# Mutating an antibody Fv against a bacterial DUF4911 protein

The surface this antibody covers is mostly helical. One stretch presents tyrosine rings and a glycine, while a second sets small residues among glutamates and an arginine. It belongs to a bacterial DUF4911 domain-containing protein, of which the sequence here may be a single domain.

Target sequence: MLIAVITNRWRRSVIQCRTVSRYVRLDRKDISYVRYVFEGYDGVANVTTVDGLRAVVKVTAVPDFVDVVDGIIEALSREIRCELLS

Starting Fv: VH: QVQLQQSGAELVKPGASVKLSCKASGYTFTKYHTNWVRQRPEQGLEWIGWILPQYDRTQYNEKFKGKATLTTDTSSSTAYMQLSRLTSEDSAVYFCARARTPGALEYWGQGTLVTVSA VL: DIVMTQSPATLSVTPGDRVSLSCRASQSVDKLLHWYQQKSHESPRLLIKYASTLESGIPSRFSGSGSGSDFTLSINSVEPEDVGVYYCQNSLELPFTFGAGTKLELK

Structure prediction before any mutation:
């Protein structure tokens, strides 16, 4: 059980006690690039590869940051294959 | 200190090419986008493109494809932009700028003036 | 291309005034909108990223608001050093596009 004190953005995200996930299909060569992009937004989202063969990643954020995540996914979809599944 | 030091002013004839440089210091050059932006007199700012060495990615404004070519020398932490077949419409100040996320241009070079004159 | 429209083109102010600069995108850019300041004979400087996040080292008198297609940069008490041109910029869609700028000048 996570007992969190609000001391930074990441801890605030955990204290909200719920998350929203987006599943995105990529080309396999782009998985590390997509992780790089989301990592540039410190504390906004966590990216997990859920299916390396089909190149599906899971982007997890608290509700406060979901609009930012959706904007990043939309921007990525204009430069690489980046298909929002859910 | 993050710094982007650009090459000196260029005076060139129409039809020539020029290669501008942008020397980065104070950060891990390959982990950031280096963007190029043109500012013509009275015409504001135009994004040309970016290059990201870590992932071997480059993106261009379609308007500048065939005009601009972006490269890097990672050993010297230097970004380059070659401008080809110059015309008077290419006379401008050209900036390089660092971005961690695409399009958020957080540190800028001092600019390089290119003048194309017959 | 997304067209960024800034108004007014020029804004004449007295130090201490509260001012607002408008930026409108021709289609939604969500929050992927940035503001820059360019003083005479200088490079642009990033002020506000993602519509409302103040960049490190920028005075707190600057603030940004908006989402989608309608954005505002506010200066709550203008200082003489704030003279310059302010640009908004789309970073959602390639090519990244800038507005024509709002020139802030002293009366």
């Amino acid at each position: 059980m996570l007992i969190a004190v609000i001391t930074n953005r990441w801890r605030r995200s955990v204290i909200q006690c719920r998350t929203v996930s987006r599943y995105v299909r990529l080309d396999r060569k782009d998985i590390s690039y997509v992780r790089y992009v989301f990592e540039g937004y410190d504390g906004v989202a966590n990216v997990t590869t859920v299916d390396g063969l089909r190149a599906v990643v899971k982007v997890t954020a608290v509700p406060d940051f979901v609009d930012v995540v959706d904007g990043i996914i939309e921007a990525l979809s204009r430069e690489i294959r980046c298909e929002l599944l859910s | 200190q993050v710094q982007l030091q650009q090459s000196g002013a260029e005076l060139v004839k129409p039809g020539a090419s020029v290669k501008l440089s942008c020397k980065a210091s104070g950060y891990t050059f390959t982990k950031y986008h280096t963007n190029w932006v043109r500012q013509r007199p009275e015409q504001g700012l135009e994004w040309i493109g970016w290059i990201l060495p870590q992932y071997d990615r480059t993106q261009y404004n379609e308007k500048f494809k065939g005009k601009a070519t972006l490269t890097t020398d990672t050993s010297s932490s230097t970004a380059y932009m070659q401008l080809s077949r110059l015309t008077s419409e290419d006379s401008a100040v050209y900036f390089c700028a660092r971005a961690r996320t695409p399009g958020a241009l957080e540190y800028w070079g001092q600019g390089t003036l290119v003048t194309v004159s017959a | 291309d997304i067209v960024m429209t800034q108004s007014p083109a020029t804004l004449s102010v007295t130090p201490g005034d509260r001012v607002s600069l408008s930026c409108r995108a021709s289609q939604s850019v969500d929050k992927l909108l940035h503001w820059y300041q360019q003083k005479s004979h200088e490079s642009p400087r990033l002020l506000i990223k993602y519509a409302s996040t103040l960049e490190s080292g920028i005075p707190s008198r600057f603030s940004g608001s908006g989402s989608g297609s309608d954005f505002t940069l506010s200066i709550n008490s203008v200082e003489p050093e704030d003279v310059g041109v302010y640009y908004c910029q789309n970073s959602l869609e390639l090519p990244f596009t800038f507005g024509a700028g709002t020139k802030l000048e002293l009366k």

Every structure and every effect on binding described here is predicted by computation, not measured. Residues are numbered sequentially along each chain, without an antibody numbering scheme. Each step mutates the current lead, initially the starting Fv, and is compared with it.

## Step 1: heavy-chain R100V + light-chain E93Q

Heavy-chain R100V + light-chain E93Q is expected to reduce affinity sharply. In the lead, R100 in CDR-H3 hydrogen-bonds with target Y36 and lies against Y36 and G40, while E93 in CDR-L3 forms a salt bridge with target R78. Valine lacks arginine's reach, and glutamine lacks glutamate's charge. The variant has no reliable binding pose, and either mutation could be responsible. Both are dropped.

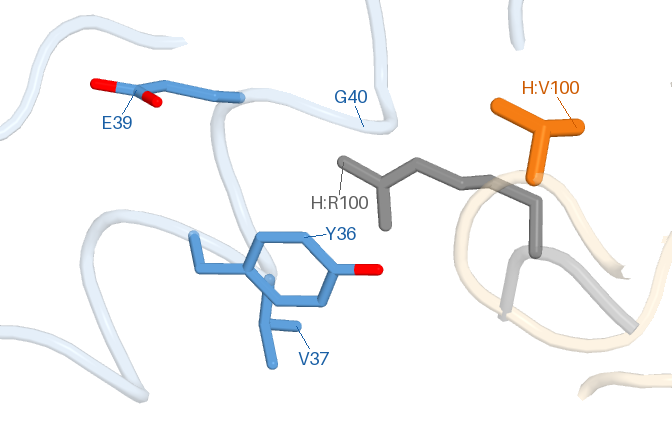
Heavy-chain R100V near target Y36 and G40, with the old side chain gray, the new one orange and target residues blue. Throughout, dashed lines are the polar contacts of just the one model drawn; only those that persist from model to model count as bonds in the text.

## Step 2: heavy-chain R57P

A large loss of affinity is predicted for heavy-chain R57P. This CDR-H2 arginine rests on target Y33 and holds target E79 through a salt bridge and a hydrogen bond to its backbone. Proline can make neither bond and may also distort the loop. No convincing complex emerges, so R57 stays.

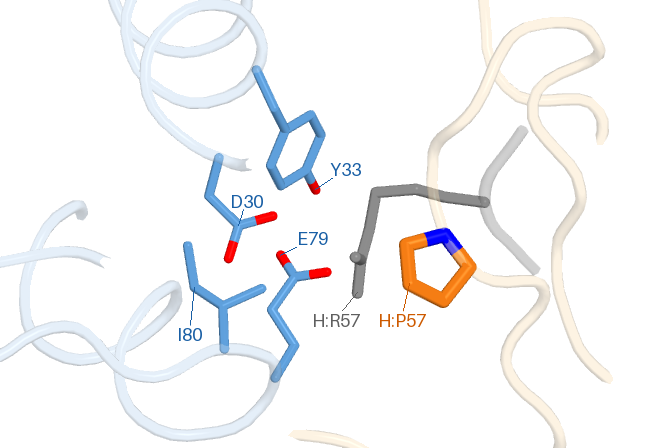
Heavy-chain R57P, overlaid on the earlier pose, near target Y33 and E79.

## Step 3: heavy-chain W50K

Heavy-chain W50K is expected to reduce affinity greatly and is discarded. W50 in CDR-H2 only grazes target Y33 and E79, yet the lysine variant cannot be placed with confidence. Such light contact does not explain the loss; the tryptophan may instead support the surrounding loops.

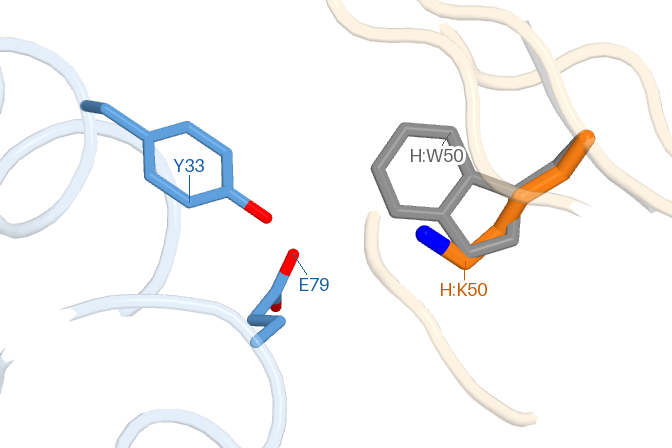
Heavy-chain W50K, overlaid on the earlier pose, beside target Y33 and E79.

## Step 4: heavy-chain Y32I

With heavy-chain Y32I, predicted affinity falls steeply. The CDR-H1 tyrosine just brushes target Y36, so direct contacts say little about why the pose becomes uncertain. A branched isoleucine may shape the loop differently from a flat ring. The lead keeps Y32.

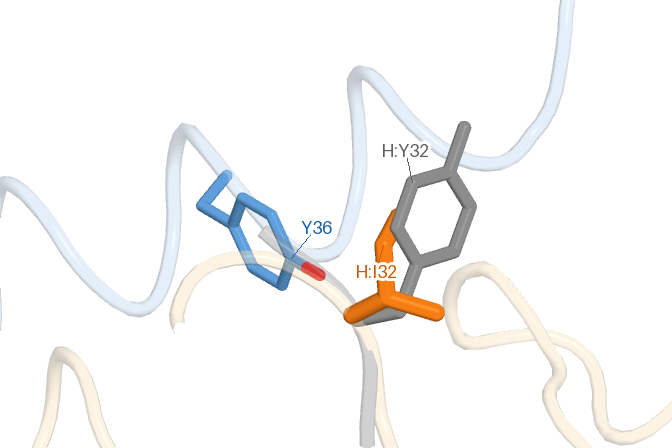
Heavy-chain Y32I beside target Y36.

## Step 5: heavy-chain K31Y + R57I

Together, heavy-chain K31Y + R57I are expected to reduce affinity severely. K31 in CDR-H1 bonds to target Y36 through its backbone, which tyrosine could in principle also do. Isoleucine at 57, however, cannot pair with target E79. With no trustworthy pose and two mutations at once, the cause stays open, and neither is kept.

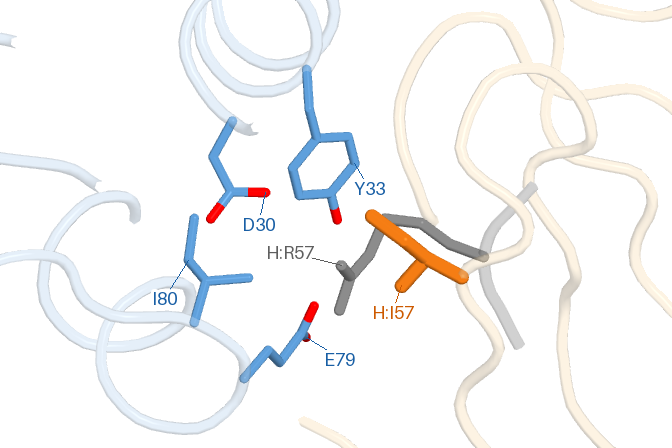
Heavy-chain R57I near target Y33 and E79.

## Step 6: heavy-chain L52Y

Heavy-chain L52Y brings a large predicted drop in affinity. L52 in CDR-H2 nestles against target Y33 and Y36. Tyrosine is longer and more rigid, and may not fit between these rings. The variant finds no dependable pose, and leucine remains.

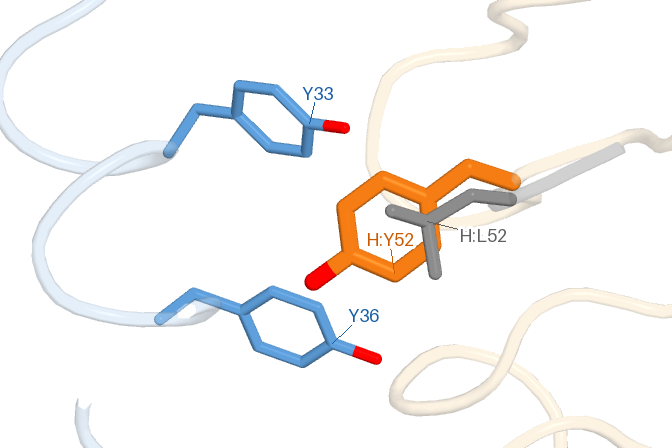
Heavy-chain L52Y, overlaid on the earlier pose, with target Y33 and Y36.

## Step 7: heavy-chain Y55F + T101Y

Heavy-chain Y55F + T101Y is expected to enhance affinity, and the variant becomes the current lead. In CDR-H2, F55 covers target S32, Y33 and Y36 just as tyrosine does. In CDR-H3, the short T101 touches target G40 and Y41, whereas Y101 reaches the other helix, hydrogen-bonding to the backbone of A75 and leaning on E79.

Heavy-chain P102 now meets target I72 and A75, and light-chain K31 meets target D67. Heavy-chain R57 loses its bond to the E79 backbone but keeps the salt bridge. The new contacts point toward position 101, although neither mutation is tested alone.

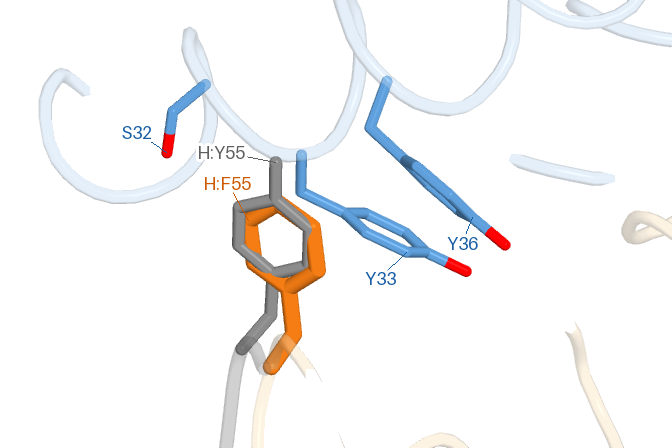
Heavy-chain Y55F against target S32, Y33 and Y36.

## Step 8: heavy-chain H33Y + R57K

Affinity is expected to decline with heavy-chain H33Y + R57K. The new CDR-H1 tyrosine contacts target Y36, as histidine does. K57 stays on target Y33, but its salt bridge goes to target D30 instead of E79. The whole pose shifts: heavy-chain Y101 trades target A75 and E79 for Y41, and heavy-chain P102 leaves target I72. Preserving charge does not guarantee geometry, though either mutation could drive the shift. The lead is unchanged.

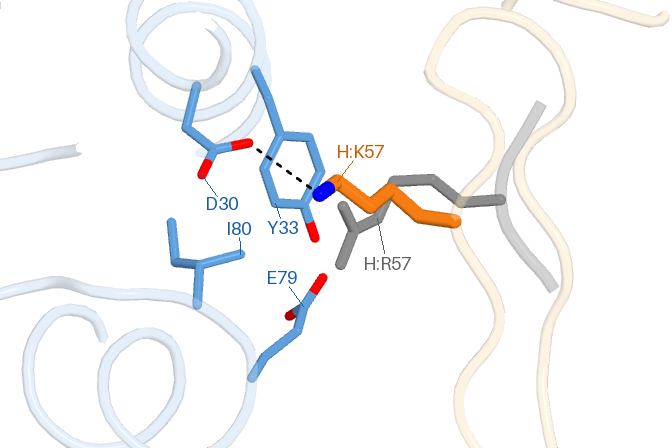
Heavy-chain R57K with target D30, Y33 and E79.

## Step 9: heavy-chain L52F + Y101R

Heavy-chain L52F + Y101R is expected to reduce affinity drastically and is set aside. F52 puts another ring where leucine meets target Y33 and Y36, echoing step 6. R101 replaces the tyrosine that engages target A75 and E79 with a flexible, charged chain. No credible pose remains to show which matters more.

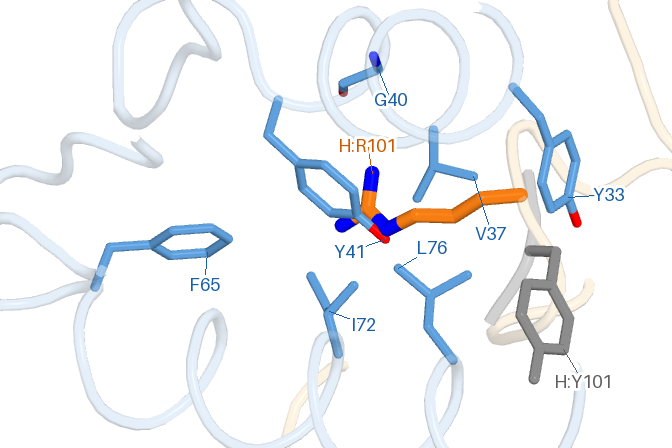
Heavy-chain Y101R, overlaid on the earlier pose, near target V37, Y41 and I72.

## Step 10: heavy-chain Y101H

Predicted affinity drops with heavy-chain Y101H. Histidine gives up tyrosine's contacts with target A75 and E79, bonding instead to the backbone of target V37 and resting on Y41. Heavy-chain R100 gains a backbone hydrogen bond to target Y36, but heavy-chain P102 loses target I72 and A75. The smaller ring seems unable to hold CDR-H3 against the second helix, so Y101 stays.

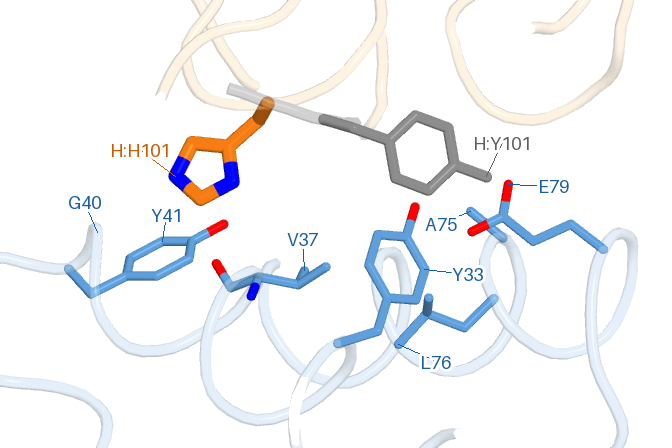
Heavy-chain Y101H among target V37, Y41, A75 and E79.

## Step 11: heavy-chain R57W

Heavy-chain R57W is expected to reduce affinity. Tryptophan lies against target Y33 and E79 but cannot form arginine's salt bridge. Heavy-chain Y101 moves from target E79 toward V37 and A75, while light-chain K31 and L32 lose target V68 and I72, respectively. A broad ring apparently does not make up for the missing charge, and R57 is retained.

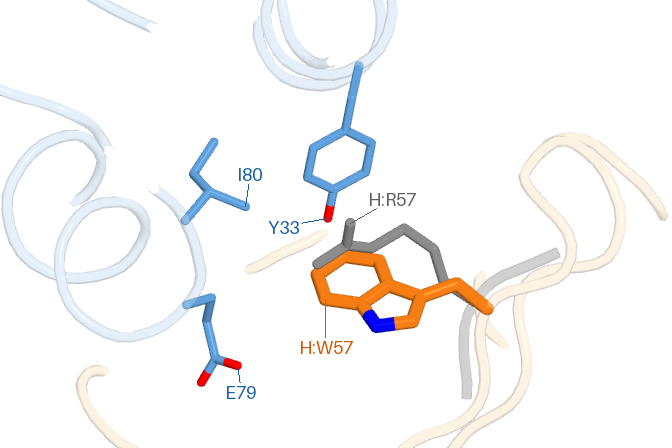
Heavy-chain R57W beside target Y33 and E79.

## Step 12: light-chain S91L

For light-chain S91L, the prediction is much weaker binding. S91 in CDR-L3 only skims target A75, and leucine makes no lasting target contact. Heavy-chain P102 loses A75 and gains a backbone hydrogen bond to target Y41, while light-chain L92 picks up target G71. The added bulk may nudge CDR-H3, but these changes hardly explain so large a loss. Serine stays.

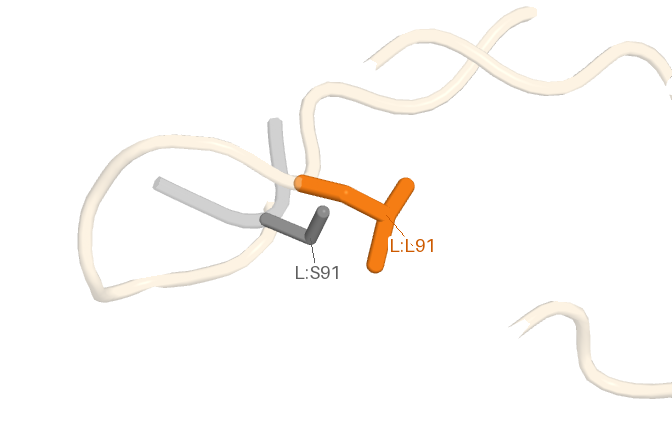
Light-chain S91L, with no target residue close enough to be drawn.

## Step 13: heavy-chain R57I

On its own, heavy-chain R57I is expected to reduce affinity and is not adopted. Isoleucine keeps the contact with target Y33 and loses the salt bridge to target E79, with no other contact changing. This is the cleanest sign that arginine offers more here than a hydrophobic surface.

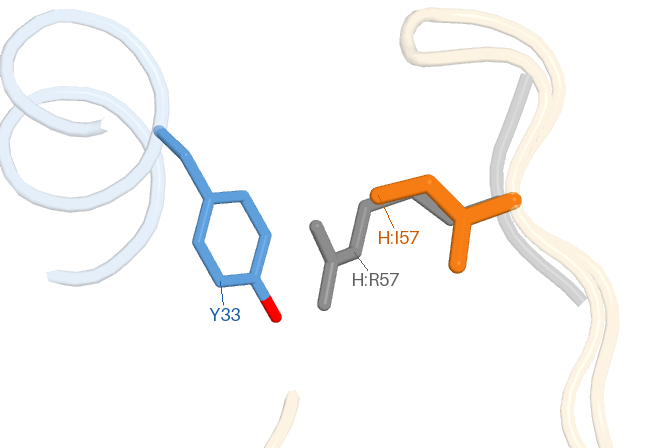
Heavy-chain R57I beside target Y33, with the old binder overlaid on the new pose.

## Step 14: heavy-chain F55Y + Y101W

Heavy-chain F55Y + Y101W lowers predicted affinity steeply, and both mutations are dropped. Position 55 regains its starting tyrosine, which covers the same target residues as phenylalanine in earlier poses. Suspicion therefore falls on W101, which is wider and lacks the hydroxyl suited to reaching the target A75 backbone. The pose is too uncertain to confirm this.

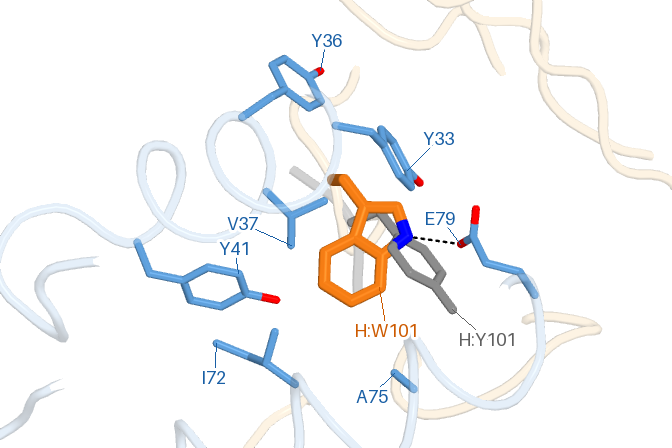
Heavy-chain Y101W among target V37, Y41, A75 and E79.

## Step 15: heavy-chain P102K

Heavy-chain P102K is expected to reduce affinity markedly. Proline sits on target I72 and A75, while lysine keeps only A75. Heavy-chain Y101 finds new contacts with target V37, Y41 and I72, but heavy-chain H33 and R100 let go of target Y36. Proline probably both stiffens CDR-H3 and suits this nonpolar patch, and it remains in the lead.

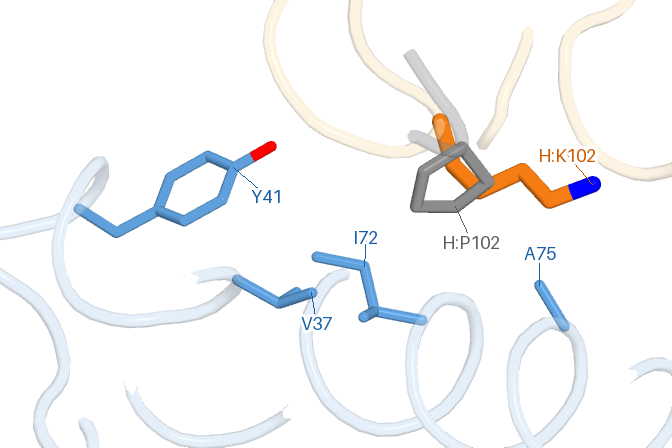
Heavy-chain P102K near target I72 and A75.

## Step 16: light-chain D30R

Light-chain D30R is expected to enhance affinity and is carried forward. The CDR-L1 aspartate touches target G71, placing a negative charge near an acidic stretch of helix. Arginine keeps G71, extends along target E74 and forms a salt bridge with it, which plausibly accounts for the gain. Meanwhile, heavy-chain R57 switches its salt bridge from target E79 to target D30.

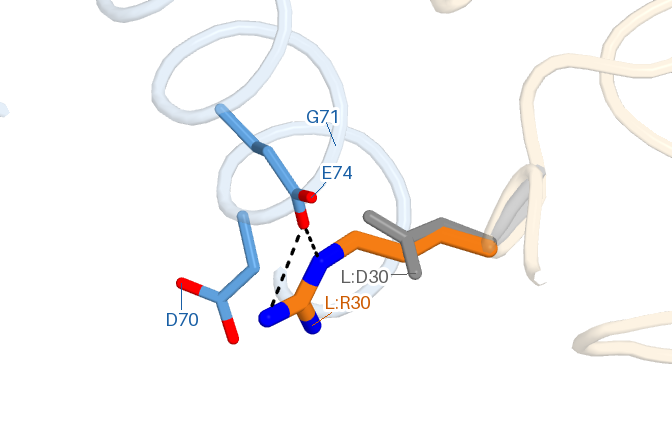
Light-chain D30R with target D70, G71 and E74.

## Step 17: heavy-chain R100W

Predicted affinity rises with heavy-chain R100W, giving a new lead. By now R100 rests on target G40 and bonds to its backbone. Tryptophan spreads over target Y36, E39, G40 and Y41 and hydrogen-bonds to the backbone of V37. Glycine has no side chain, so it probably leaves a flat opening for the broad ring.

Heavy-chain Y101 also gains a backbone hydrogen bond to target Y41. These gains appear to outweigh the lost contacts between heavy-chain R57 and target D30, and between light-chain L92 and target R78.

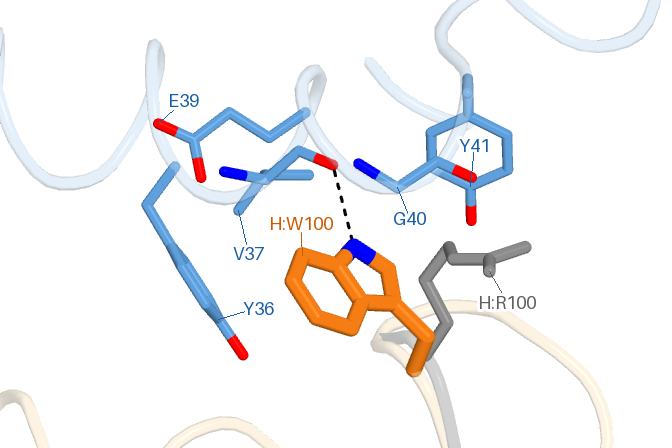
Heavy-chain R100W over target Y36, V37, E39, G40 and Y41.

## Step 18: light-chain L92R

Light-chain L92R is expected to reduce affinity and is rejected. L92 in CDR-L3 covers target G71, E74 and A75. Arginine exchanges that packing for a salt bridge with E74, but also brings its charge close to target R78. Heavy-chain Y101 loses its bond to target Y41, and light-chain L94 leaves target E79. Repulsion and lost packing probably cost more than the salt bridge returns.

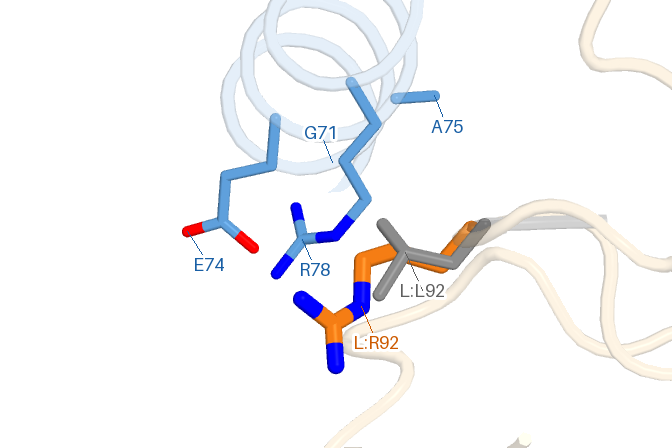
Light-chain L92R near target G71, E74, A75 and R78.

## The resulting Fv

The best design is the lead from step 17, carrying heavy-chain Y55F + R100W + T101Y and light-chain D30R. Its modelled interface is confident, and it is expected to bind far more strongly than the starting Fv.

Final Fv: VH: QVQLQQSGAELVKPGASVKLSCKASGYTFTKYHTNWVRQRPEQGLEWIGWILPQFDRTQYNEKFKGKATLTTDTSSSTAYMQLSRLTSEDSAVYFCARAWYPGALEYWGQGTLVTVSA VL: DIVMTQSPATLSVTPGDRVSLSCRASQSVRKLLHWYQQKSHESPRLLIKYASTLESGIPSRFSGSGSGSDFTLSINSVEPEDVGVYYCQNSLELPFTFGAGTKLELK

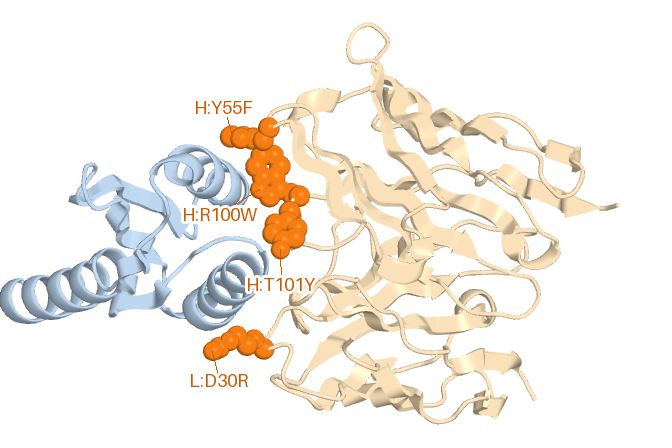
The whole final complex, with the target pale blue, the binder pale orange and side chains that differ from the start as orange spheres.

## What this target wants from a binder

On the target helix bearing Y33 and Y36, the predictions favor broad, well-fitted packing. Heavy-chain W100 covers the opening at target G40, while heavy-chain H33, L52 and F55 gather around Y36. Tyrosine is favored at heavy-chain 101, where it links target Y41 and E79, and proline at heavy-chain 102, against target I72 and A75.

Charge is favored where it matches its surroundings: light-chain R30 pairs with target E74, and light-chain E93 with target R78. Light-chain 92 does better with leucine than with an arginine beside R78. Arginine also fares best at heavy-chain 57, although its salt bridge is absent from the final model.

The predictions argue against aromatic rings at heavy-chain 52, lysine at heavy-chain 102 and extra bulk at light-chain 91. They also advise care with heavy-chain Y32 and W50, which make little target contact yet are predicted to lose much affinity with the replacements tried.